# Steps at an acidic, greasy groove on a glutaredoxin

The surface to be recognized here is awkward because it is mixed. Leucine, isoleucine and phenylalanine side chains form a greasy floor, and a binder has to cover it with close-fitting nonpolar groups. Around that floor stand several glutamates, a lysine, and a polar edge of glutamine, asparagine and glycine. A side chain that suits the floor can be wasted at the rim, and a charged group that suits the rim can be costly over the floor.

The target is a glutaredoxin from Thermoactinomycetaceae, possibly one domain of a longer protein. Glutaredoxins are small proteins that carry out thiol-disulfide exchange. The binder is a nanobody, a single antibody domain that makes contact mainly through its CDR loops. Every structure and every outcome described below was computed, not measured at the bench.

Target sequence: MNNQQVTLLTHPGCFGGRRARNYLKNQRIPFEEIHWSEIPSEFRNKLNSLVVVSPTILVGNRVLRGFDSDQFQQVYHQQVKDE

Starting nanobody sequence: QVQLQESGGGLVQAGGSLRLSCAASERTSSIYIMGWFRQGPGKEREFAAAINLSDGSTYYADSVKGRFTISRDNDKNTVYLQMNSLKPDDTAVYYCAASRINNVVTMLAGKGKIYWGQGTQVTVSS

The two are predicted to dock like this:
């Protein structure tokens, strides 16, 4: 079982965010979802790179901007292969 | 699971310094974020500082920026909070926090499992 951490960062109402969420649920991949409004305002400048594109997906220490299922699968399974 | 033990709290005059320590009993390398929250009298617990153990990145609440420094011991799951130029408003119980999720944004948003220490009292007298 792949134990990489997946975090989905979204702006509410984003089509790509909905696609990513549905994909992760259908694949039974555990994830945390954070809407941009849940990031305390004092940190939004420092974390600006994470709130420019919705969705942004964090897979371990990798950052995926926008959702592409082929790209996601490649990143998500690459670290499993490296073991 | 992860057990956290804080130390270094106490009574100090305004303008003084204290150094807090937090040791994690977990022997695995699965802890990615460690940090400090604080709860003043009659207030909600608030974020103070955090460090990402994988890349060394540090994050500070505006109220402590420039006065507090978070650091880590490379050989242990131990972090330190150096608190300088202390003010009466810094009086609080300081809680060590740890997360197995490798990003600080999850901790800042209050998501995921966060492991908490027992807390250590810091009292800053005028």
């Amino acid at each position: 079982m792949n134990n990489q951490q997946v975090t989905l960062l979204t702006h509410p109402g984003c089509f790509g965010g909905r696609r990513a969420r549905n994909y992760l649920k259908n694949q039974r991949i555990p994830f945390e979802e954070i809407h941009w409004s849940e990031i305390p305002s004092e940190f939004r400048n420092k974390l600006n790179s994470l709130v420019v594109v919705s969705p942004t997906i964090l897979v371990g220490n990798r950052v995926l901007r926008g959702f592409d299922s082929d790209q996601f699968q490649q990143v998500y399974h690459q670290q499993v292969k490296d073991e | 699971q992860v057990q956290l033990q804080e130390s270094g709290g106490g009574l100090v005059q305004a303008g003084g310094s204290l150094r807090l320590s937090c040791a994690a009993s977990e022997r695995t390398s699965s802890i990615y974020i460690m940090g400090w929250f604080r709860q003043g009298p009659g207030k909600e617990r608030e974020f103070a500082a955090a460090i990402n153990l994988s890349d060394g990145s540090t994050y500070y609440a505006d109220s402590v920026k420039g006065r507090f420094t978070i650091s880590r011991d490379n050989d242990k799951n131990t972090v330190y909070l150096q608190m300088n130029s202390l003010k009466p408003d810094d009086t609080a119980v300081y809680y060590c926090a740890a997360s197995r999720i490798n990003n600080v944004v999850t901790m800042l948003a209050g998501k995921g499992k966060i492991y908490w220490g027992q807390g250590t009292q810091v009292t800053v007298s005028s």

Numbering is sequential along each chain as shown. In the starting model, the long CDR3 loop of the binder covered most of the site. Its Val105 sat among Leu9, Ile39 and Leu47 of the target, Leu108 lay on Phe43, and Lys111 formed a salt bridge with Glu38. CDR2 and the framework held the other side, near Glu42, Phe43 and Lys46. This starting design was the first reference.

## The CDR3 flank near Gln5 and Glu32

The substitution Gly112Tyr was made late in CDR3, where the binder's glycine only grazed Glu32 of the target. Within the binder, this change was predicted to decrease affinity for the target by a large margin, so Gly112 stayed. The model gave no placement reliable enough to read contacts from. A likely reason is that glycine, with no side chain, allows a tightness or bend in the loop that tyrosine does not.

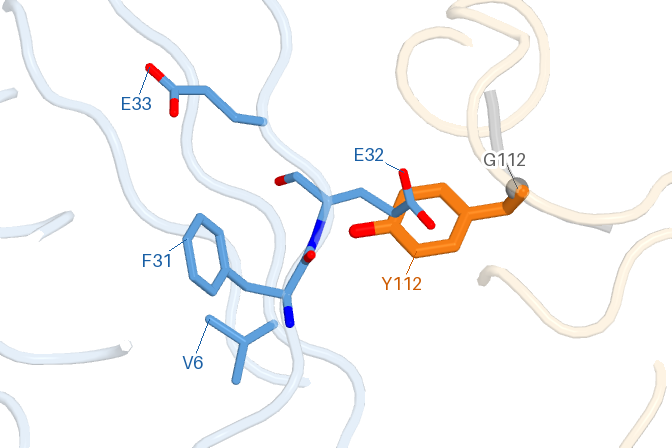
Close-up of Gly112Tyr laid onto the earlier design's pose, with the old residue in gray, the new side chain in orange, and target residues Val6, Phe31, Glu32 and Glu33 in blue. Here and below, any dashes link polar atoms that lie close in one sampled model; the discussion ignores those that don't recur across predictions.

The next step was Ile101Val, near the start of CDR3, where the isoleucine rested against Gln5 of the target. The interaction made by the variant was predicted to lose much of its strength against the reference, and Ile101 was kept. Again the modelled pose was too uncertain to interpret. Valine is the shorter side chain and would offer Gln5 less surface, but that alone hardly accounts for so large a drop.

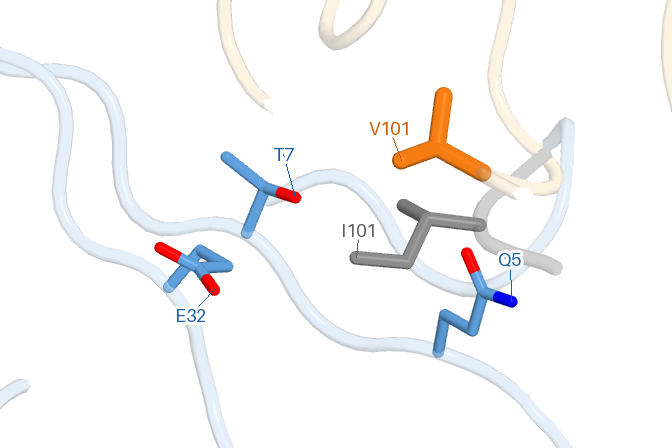
Close-up of Ile101Val, with target residues Gln5, Thr7 and Glu32.

Gly112Ser returned to the glycine beside Glu32, this time adding only a small polar side chain. The predicted outcome for engagement of the target was a large loss, and the reference did not change. No trustworthy set of contacts came out of the model. Since serine is small, bulk is not needed to explain the result; the loss of glycine's backbone freedom is a plausible cause.

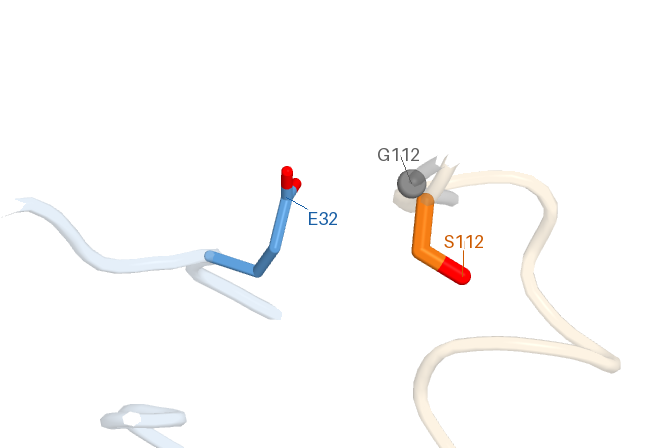
Close-up of Gly112Ser laid onto the earlier design's pose, with target residue Glu32.

## The CDR2 contact at Lys46

Tyr59Phe removed a hydroxyl group from a CDR2 residue whose ring lay against Lys46 of the target. The variant was predicted to bind the target worse, so Tyr59 remained. Phe59 no longer rested on Lys46 and made only slight contact with Leu47. Elsewhere, the binder's Lys65 came close to Lys46, placing two positive charges near each other, while Thr106 settled against Ile34. The lost contact with Lys46 and the new repulsion probably outweighed what Thr106 added.

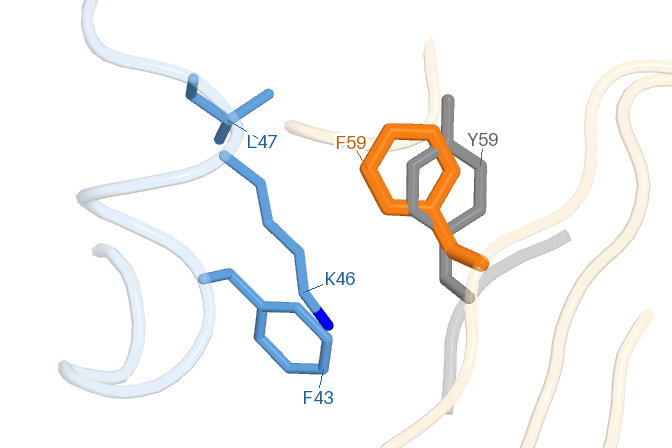
Close-up of Tyr59Phe, with target residues Phe43, Lys46 and Leu47.

## The middle of CDR3, over the greasy floor and Glu38

Val104Ile lengthened a nonpolar side chain in mid-CDR3, where the valine just brushed Leu47 of the target. The variant was expected to associate less readily than the reference, which kept Val104. The isoleucine held no lasting contact with the target at all. The added carbon seems to have found no surface to cover here.

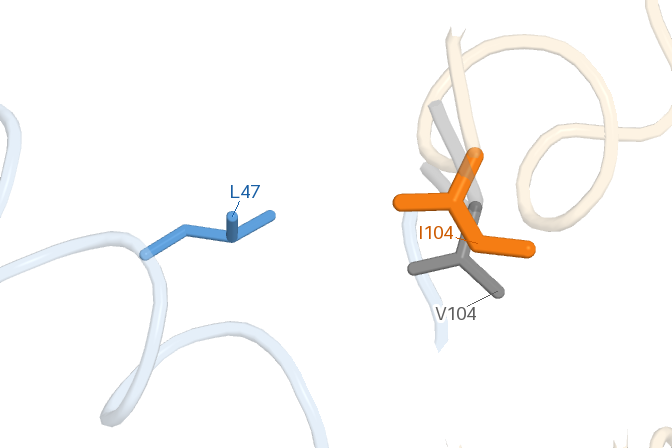
Close-up of Val104Ile, with target residue Leu47.

Lys111Arg exchanged one positive side chain for another near the end of CDR3. The lysine lay along Ile34 and formed a salt bridge with Glu38. Set against the reference, the arginine variant was predicted to bind more weakly, and Lys111 stayed. Yet on paper the arginine did more: it formed salt bridges with both Glu32 and Glu38, its side chain hydrogen-bonded to the backbone of Glu33, and it still lay on Ile34. The contacts do not explain the loss.

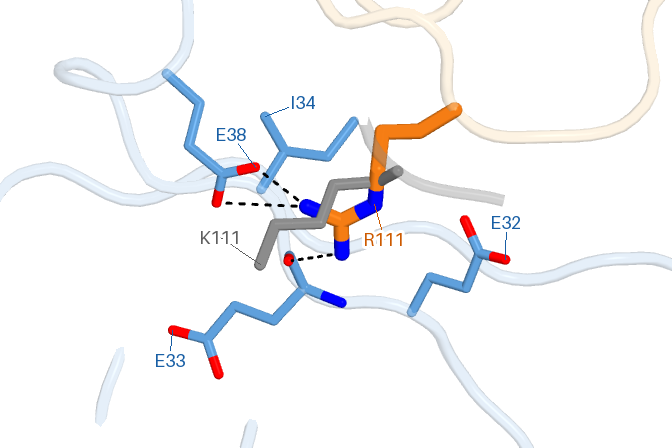
Close-up of Lys111Arg, with target residues Glu32, Glu33, Ile34 and Glu38.

Asn103Asp replaced a neutral polar side chain with a negatively charged one of nearly the same size. The asparagine rested against Leu58 of the target. Within the binder, the change was predicted to decrease affinity sharply, so Asn103 was retained. The model offered no dependable pose. Because the two side chains are so alike in size, the new charge is the natural suspect: a carboxylate gains little beside a leucine and pays for any water it gives up.

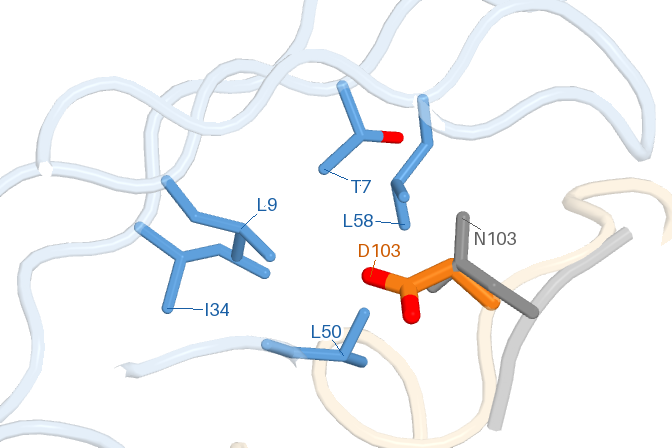
Close-up of Asn103Asp laid onto the earlier design's pose, with target residues Thr7, Leu9, Ile34, Leu50 and Leu58.

## Position 101, facing Gln5

Ile101Tyr put a large aromatic side chain with a hydroxyl group where the isoleucine had rested against Gln5. The interaction made by the variant was predicted to gain strength over the reference, and Tyr101 was carried forward into a new reference. The tyrosine hydrogen-bonded to Gln5 and lay against both Gln5 and Glu32. Nearby, Thr106 gained a hydrogen bond to Thr7, and the backbone of Gly112 gained one to Glu32. A side chain that is both broad and polar probably suits this hydrophilic edge better than a purely greasy one.

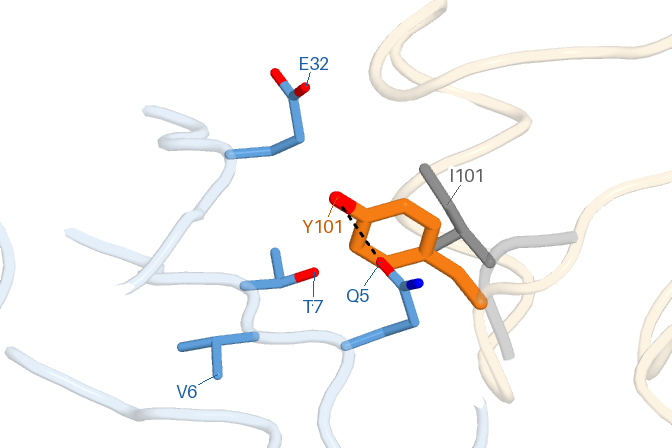
Close-up of Ile101Tyr, with target residues Gln5, Val6, Thr7 and Glu32.

Tyr101Phe then kept the ring but removed the hydroxyl that had accompanied the hydrogen bond to Gln5. The predicted outcome for engagement of the target was a loss, and Tyr101 stayed in the reference. Phe101 still lay against Gln5 and Glu32, but the hydrogen bond was gone. As the ring's contacts were otherwise kept, the hydroxyl itself appears to be worth having.

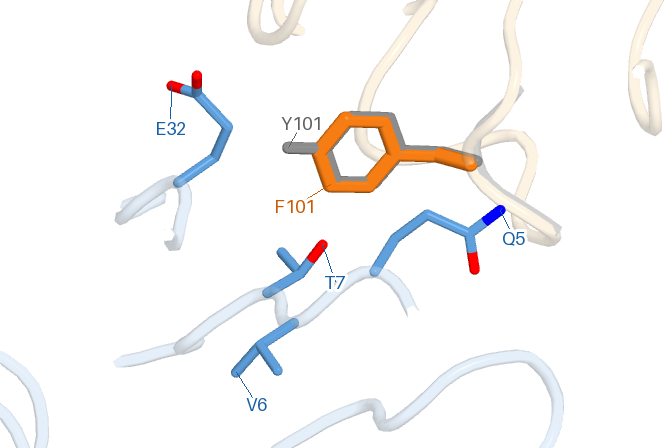
Close-up of Tyr101Phe, with target residues Gln5, Val6, Thr7 and Glu32.

## CDR3 beside Ile34 and Glu32

Ala109Met enlarged a small CDR3 side chain that sat against Ile34 of the target. The variant was predicted to bind the target worse, so Ala109 was kept. Met109 touched Glu38 as well as Ile34, but the far end of the loop rearranged. Tyr101 lost its hydrogen bond to Gln5 and its contact with Glu32, moving onto Gly60 instead. Asn102 exchanged side-chain contact with Asn61 for a backbone hydrogen bond to it, and Asn103 gained a hydrogen bond to Thr7. The longer side chain may have pushed the loop out of a better arrangement.

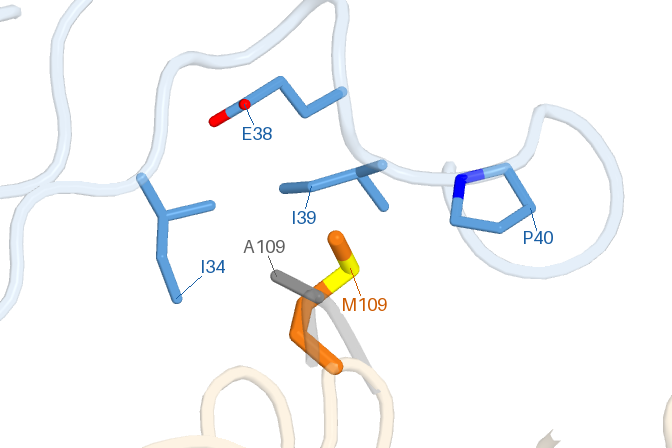
Close-up of Ala109Met, with target residues Ile34, Glu38, Ile39 and Pro40.

Gly112Trp placed the largest natural side chain at the glycine whose backbone now hydrogen-bonded to Glu32. The variant was expected to associate far less readily than the reference, which kept Gly112. The model could not place the complex with any certainty. The result fits the idea that this point of the loop needs glycine's freedom, and tryptophan's bulk may add to the difficulty.

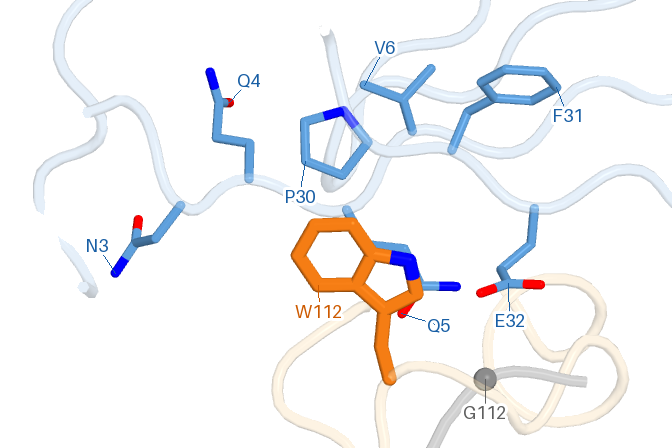
Close-up of Gly112Trp, with target residues Asn3, Gln4, Gln5, Val6, Pro30, Phe31 and Glu32.

## CDR1 and CDR2 at the periphery

Ser30Gly trimmed a CDR1 side chain that had no lasting contact with the target. Set against the reference, the variant was predicted to bind about the same, and Ser30 was left in place. Gly30 made no steady contact either. A residue that stands clear of the target has little to lose.

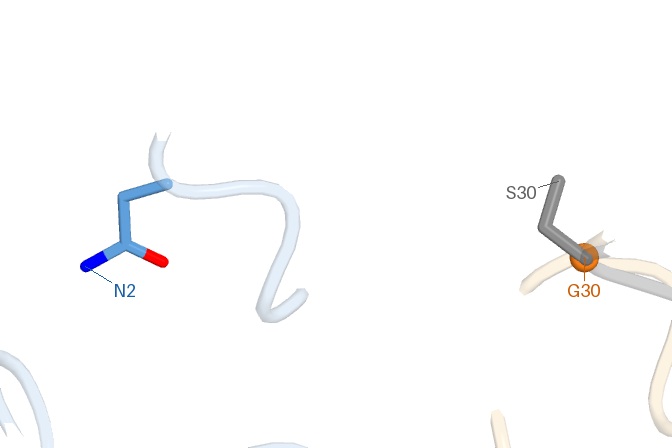
Close-up of Ser30Gly, with target residue Asn2.

Asn52Arg introduced a long, positively charged side chain in CDR2, where the asparagine had also made no lasting contact. Within the binder, this change was predicted to decrease affinity for the target, so Asn52 remained. Arg52 only skimmed Asn61 and Glu83. Meanwhile the backbone hydrogen bond from Thr58 to Lys46 disappeared, along with Tyr59's contact with Lys46 and Val104's with Leu47, and Lys65 moved close to Lys46. The slight new contacts probably did not repay that disturbance.

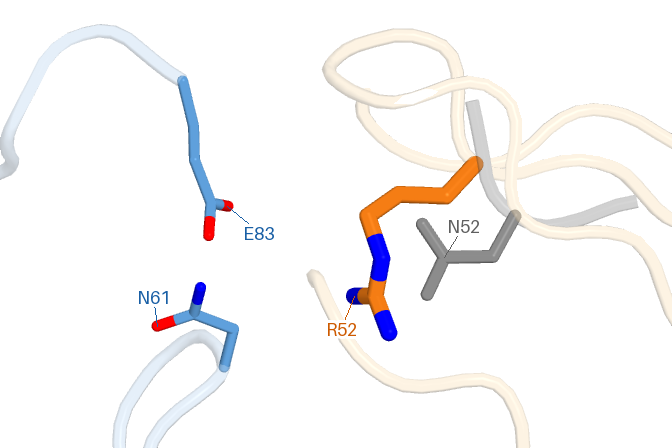
Close-up of Asn52Arg, with target residues Asn61 and Glu83.

## CDR3 from Gly60 to the greasy floor

Asn102Leu swapped a polar CDR3 side chain for a nonpolar one. The asparagine had rested against Gly60 and Asn61 of the target. The interaction made by the variant was predicted to gain strength over the reference, and Leu102 was carried forward alongside Tyr101. Leu102 lay against Gln5 and Gly60, and its backbone hydrogen-bonded to Gln5, as did that of Arg100. Tyr101 gave up its hydrogen bond to Gln5 for one to Glu32, and Ala109 reached Glu38. In exchange, Val104 lost its contact with Leu47 and Thr106 its hydrogen bond to Thr7. Leucine's nonpolar surface may suit the close approach to Gly60, though the rearranged loop could matter as much.

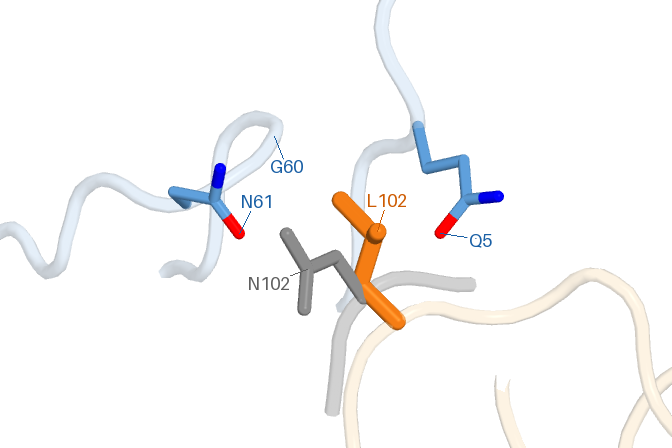
Close-up of Asn102Leu, with target residues Gln5, Gly60 and Asn61.

Val104Ile was tried again, now beside Tyr101 and Leu102, with the valine once more only brushing Leu47. The predicted outcome for engagement of the target was a loss, and Val104 stayed. Ile104 touched Leu47 no more firmly than valine had. Around it, Thr58 lost its backbone hydrogen bond to Lys46, Tyr59 left Lys46, Val105 left Leu50, and Lys65 approached Lys46; Asn103 gained a hydrogen bond to Thr7. As before, the extra carbon appears to bring no useful contact of its own.

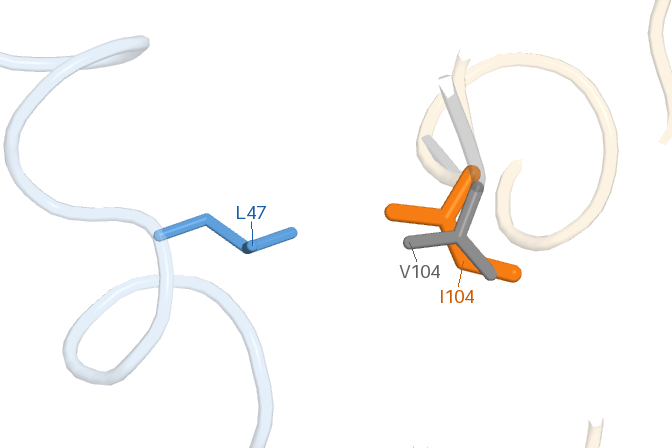
Close-up of Val104Ile in the design carrying Tyr101 and Leu102, with target residue Leu47.

Val105Ile enlarged the side chain at the center of the greasy floor, where the valine sat among Leu9, Ile34, Ile39, Leu47 and Leu50. The variant was predicted to bind the target worse, and Val105 was kept. Ile105 met the same target residues, and Tyr59 even gained contact with Phe43. The contacts do not account for the loss; a pocket already filled by valine is one possibility.

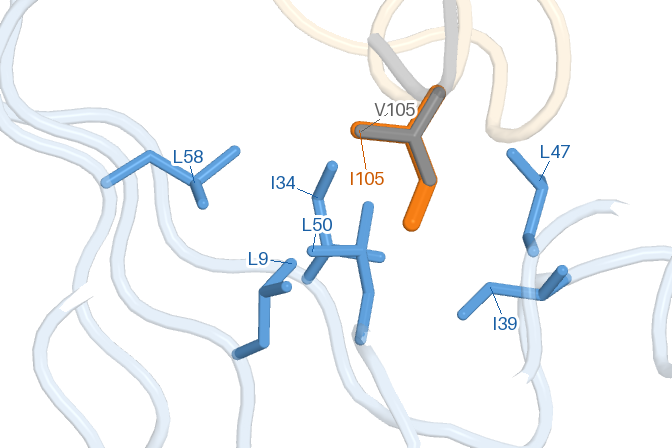
Close-up of Val105Ile, with target residues Leu9, Ile34, Ile39, Leu47, Leu50 and Leu58.

## The resulting interface

The best design overall was the starting nanobody with Ile101Tyr + Asn102Leu. It was predicted to bind far better than the start, and its modelled interface carries moderate confidence.

Final nanobody sequence: QVQLQESGGGLVQAGGSLRLSCAASERTSSIYIMGWFRQGPGKEREFAAAINLSDGSTYYADSVKGRFTISRDNDKNTVYLQMNSLKPDDTAVYYCAASRYLNVVTMLAGKGKIYWGQGTQVTVSS

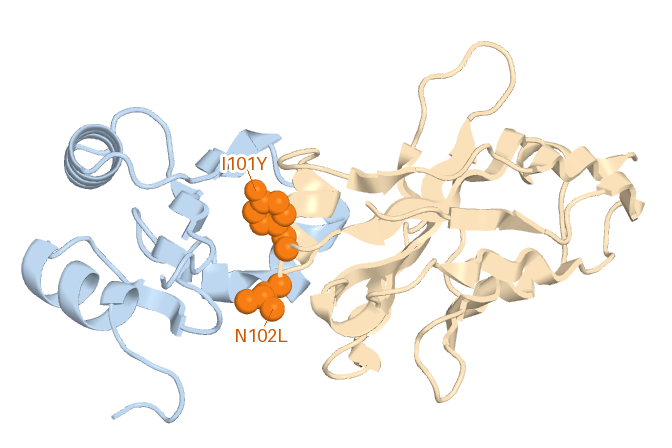
The whole final complex, with the target in pale blue, the binder in pale orange, and the side chains that differ from the start, Tyr101 and Leu102, as orange spheres.

## What this site asks of a binder

The predictions favor a binder whose CDR3 does most of the work. At position 101, facing Gln5 and Glu32, they favor a broad aromatic side chain that also carries a hydroxyl: tyrosine was preferred to both isoleucine and phenylalanine, and valine fared badly. At position 102, beside Gly60, they favor nonpolar leucine over asparagine.

Over the greasy floor, compact side chains did best. Valine was preferred to isoleucine at 104 and 105, and alanine to methionine at 109, so extra length there is best avoided even when it adds contacts. At 103, next to Leu58, a negative charge is to be avoided. At 111, a positive charge can pair with Glu38, but lysine was favored over arginine for reasons the contacts leave open.

Position 112 should stay glycine: serine, tyrosine and tryptophan were all predicted to be far worse. In CDR2, Tyr59 is worth keeping against Lys46, and an arginine at 52 is best avoided. Position 30 tolerated the loss of its side chain. Phe47, Thr58, Asp62 and Leu108 also touch the target, but they were never varied, so their importance remains untested.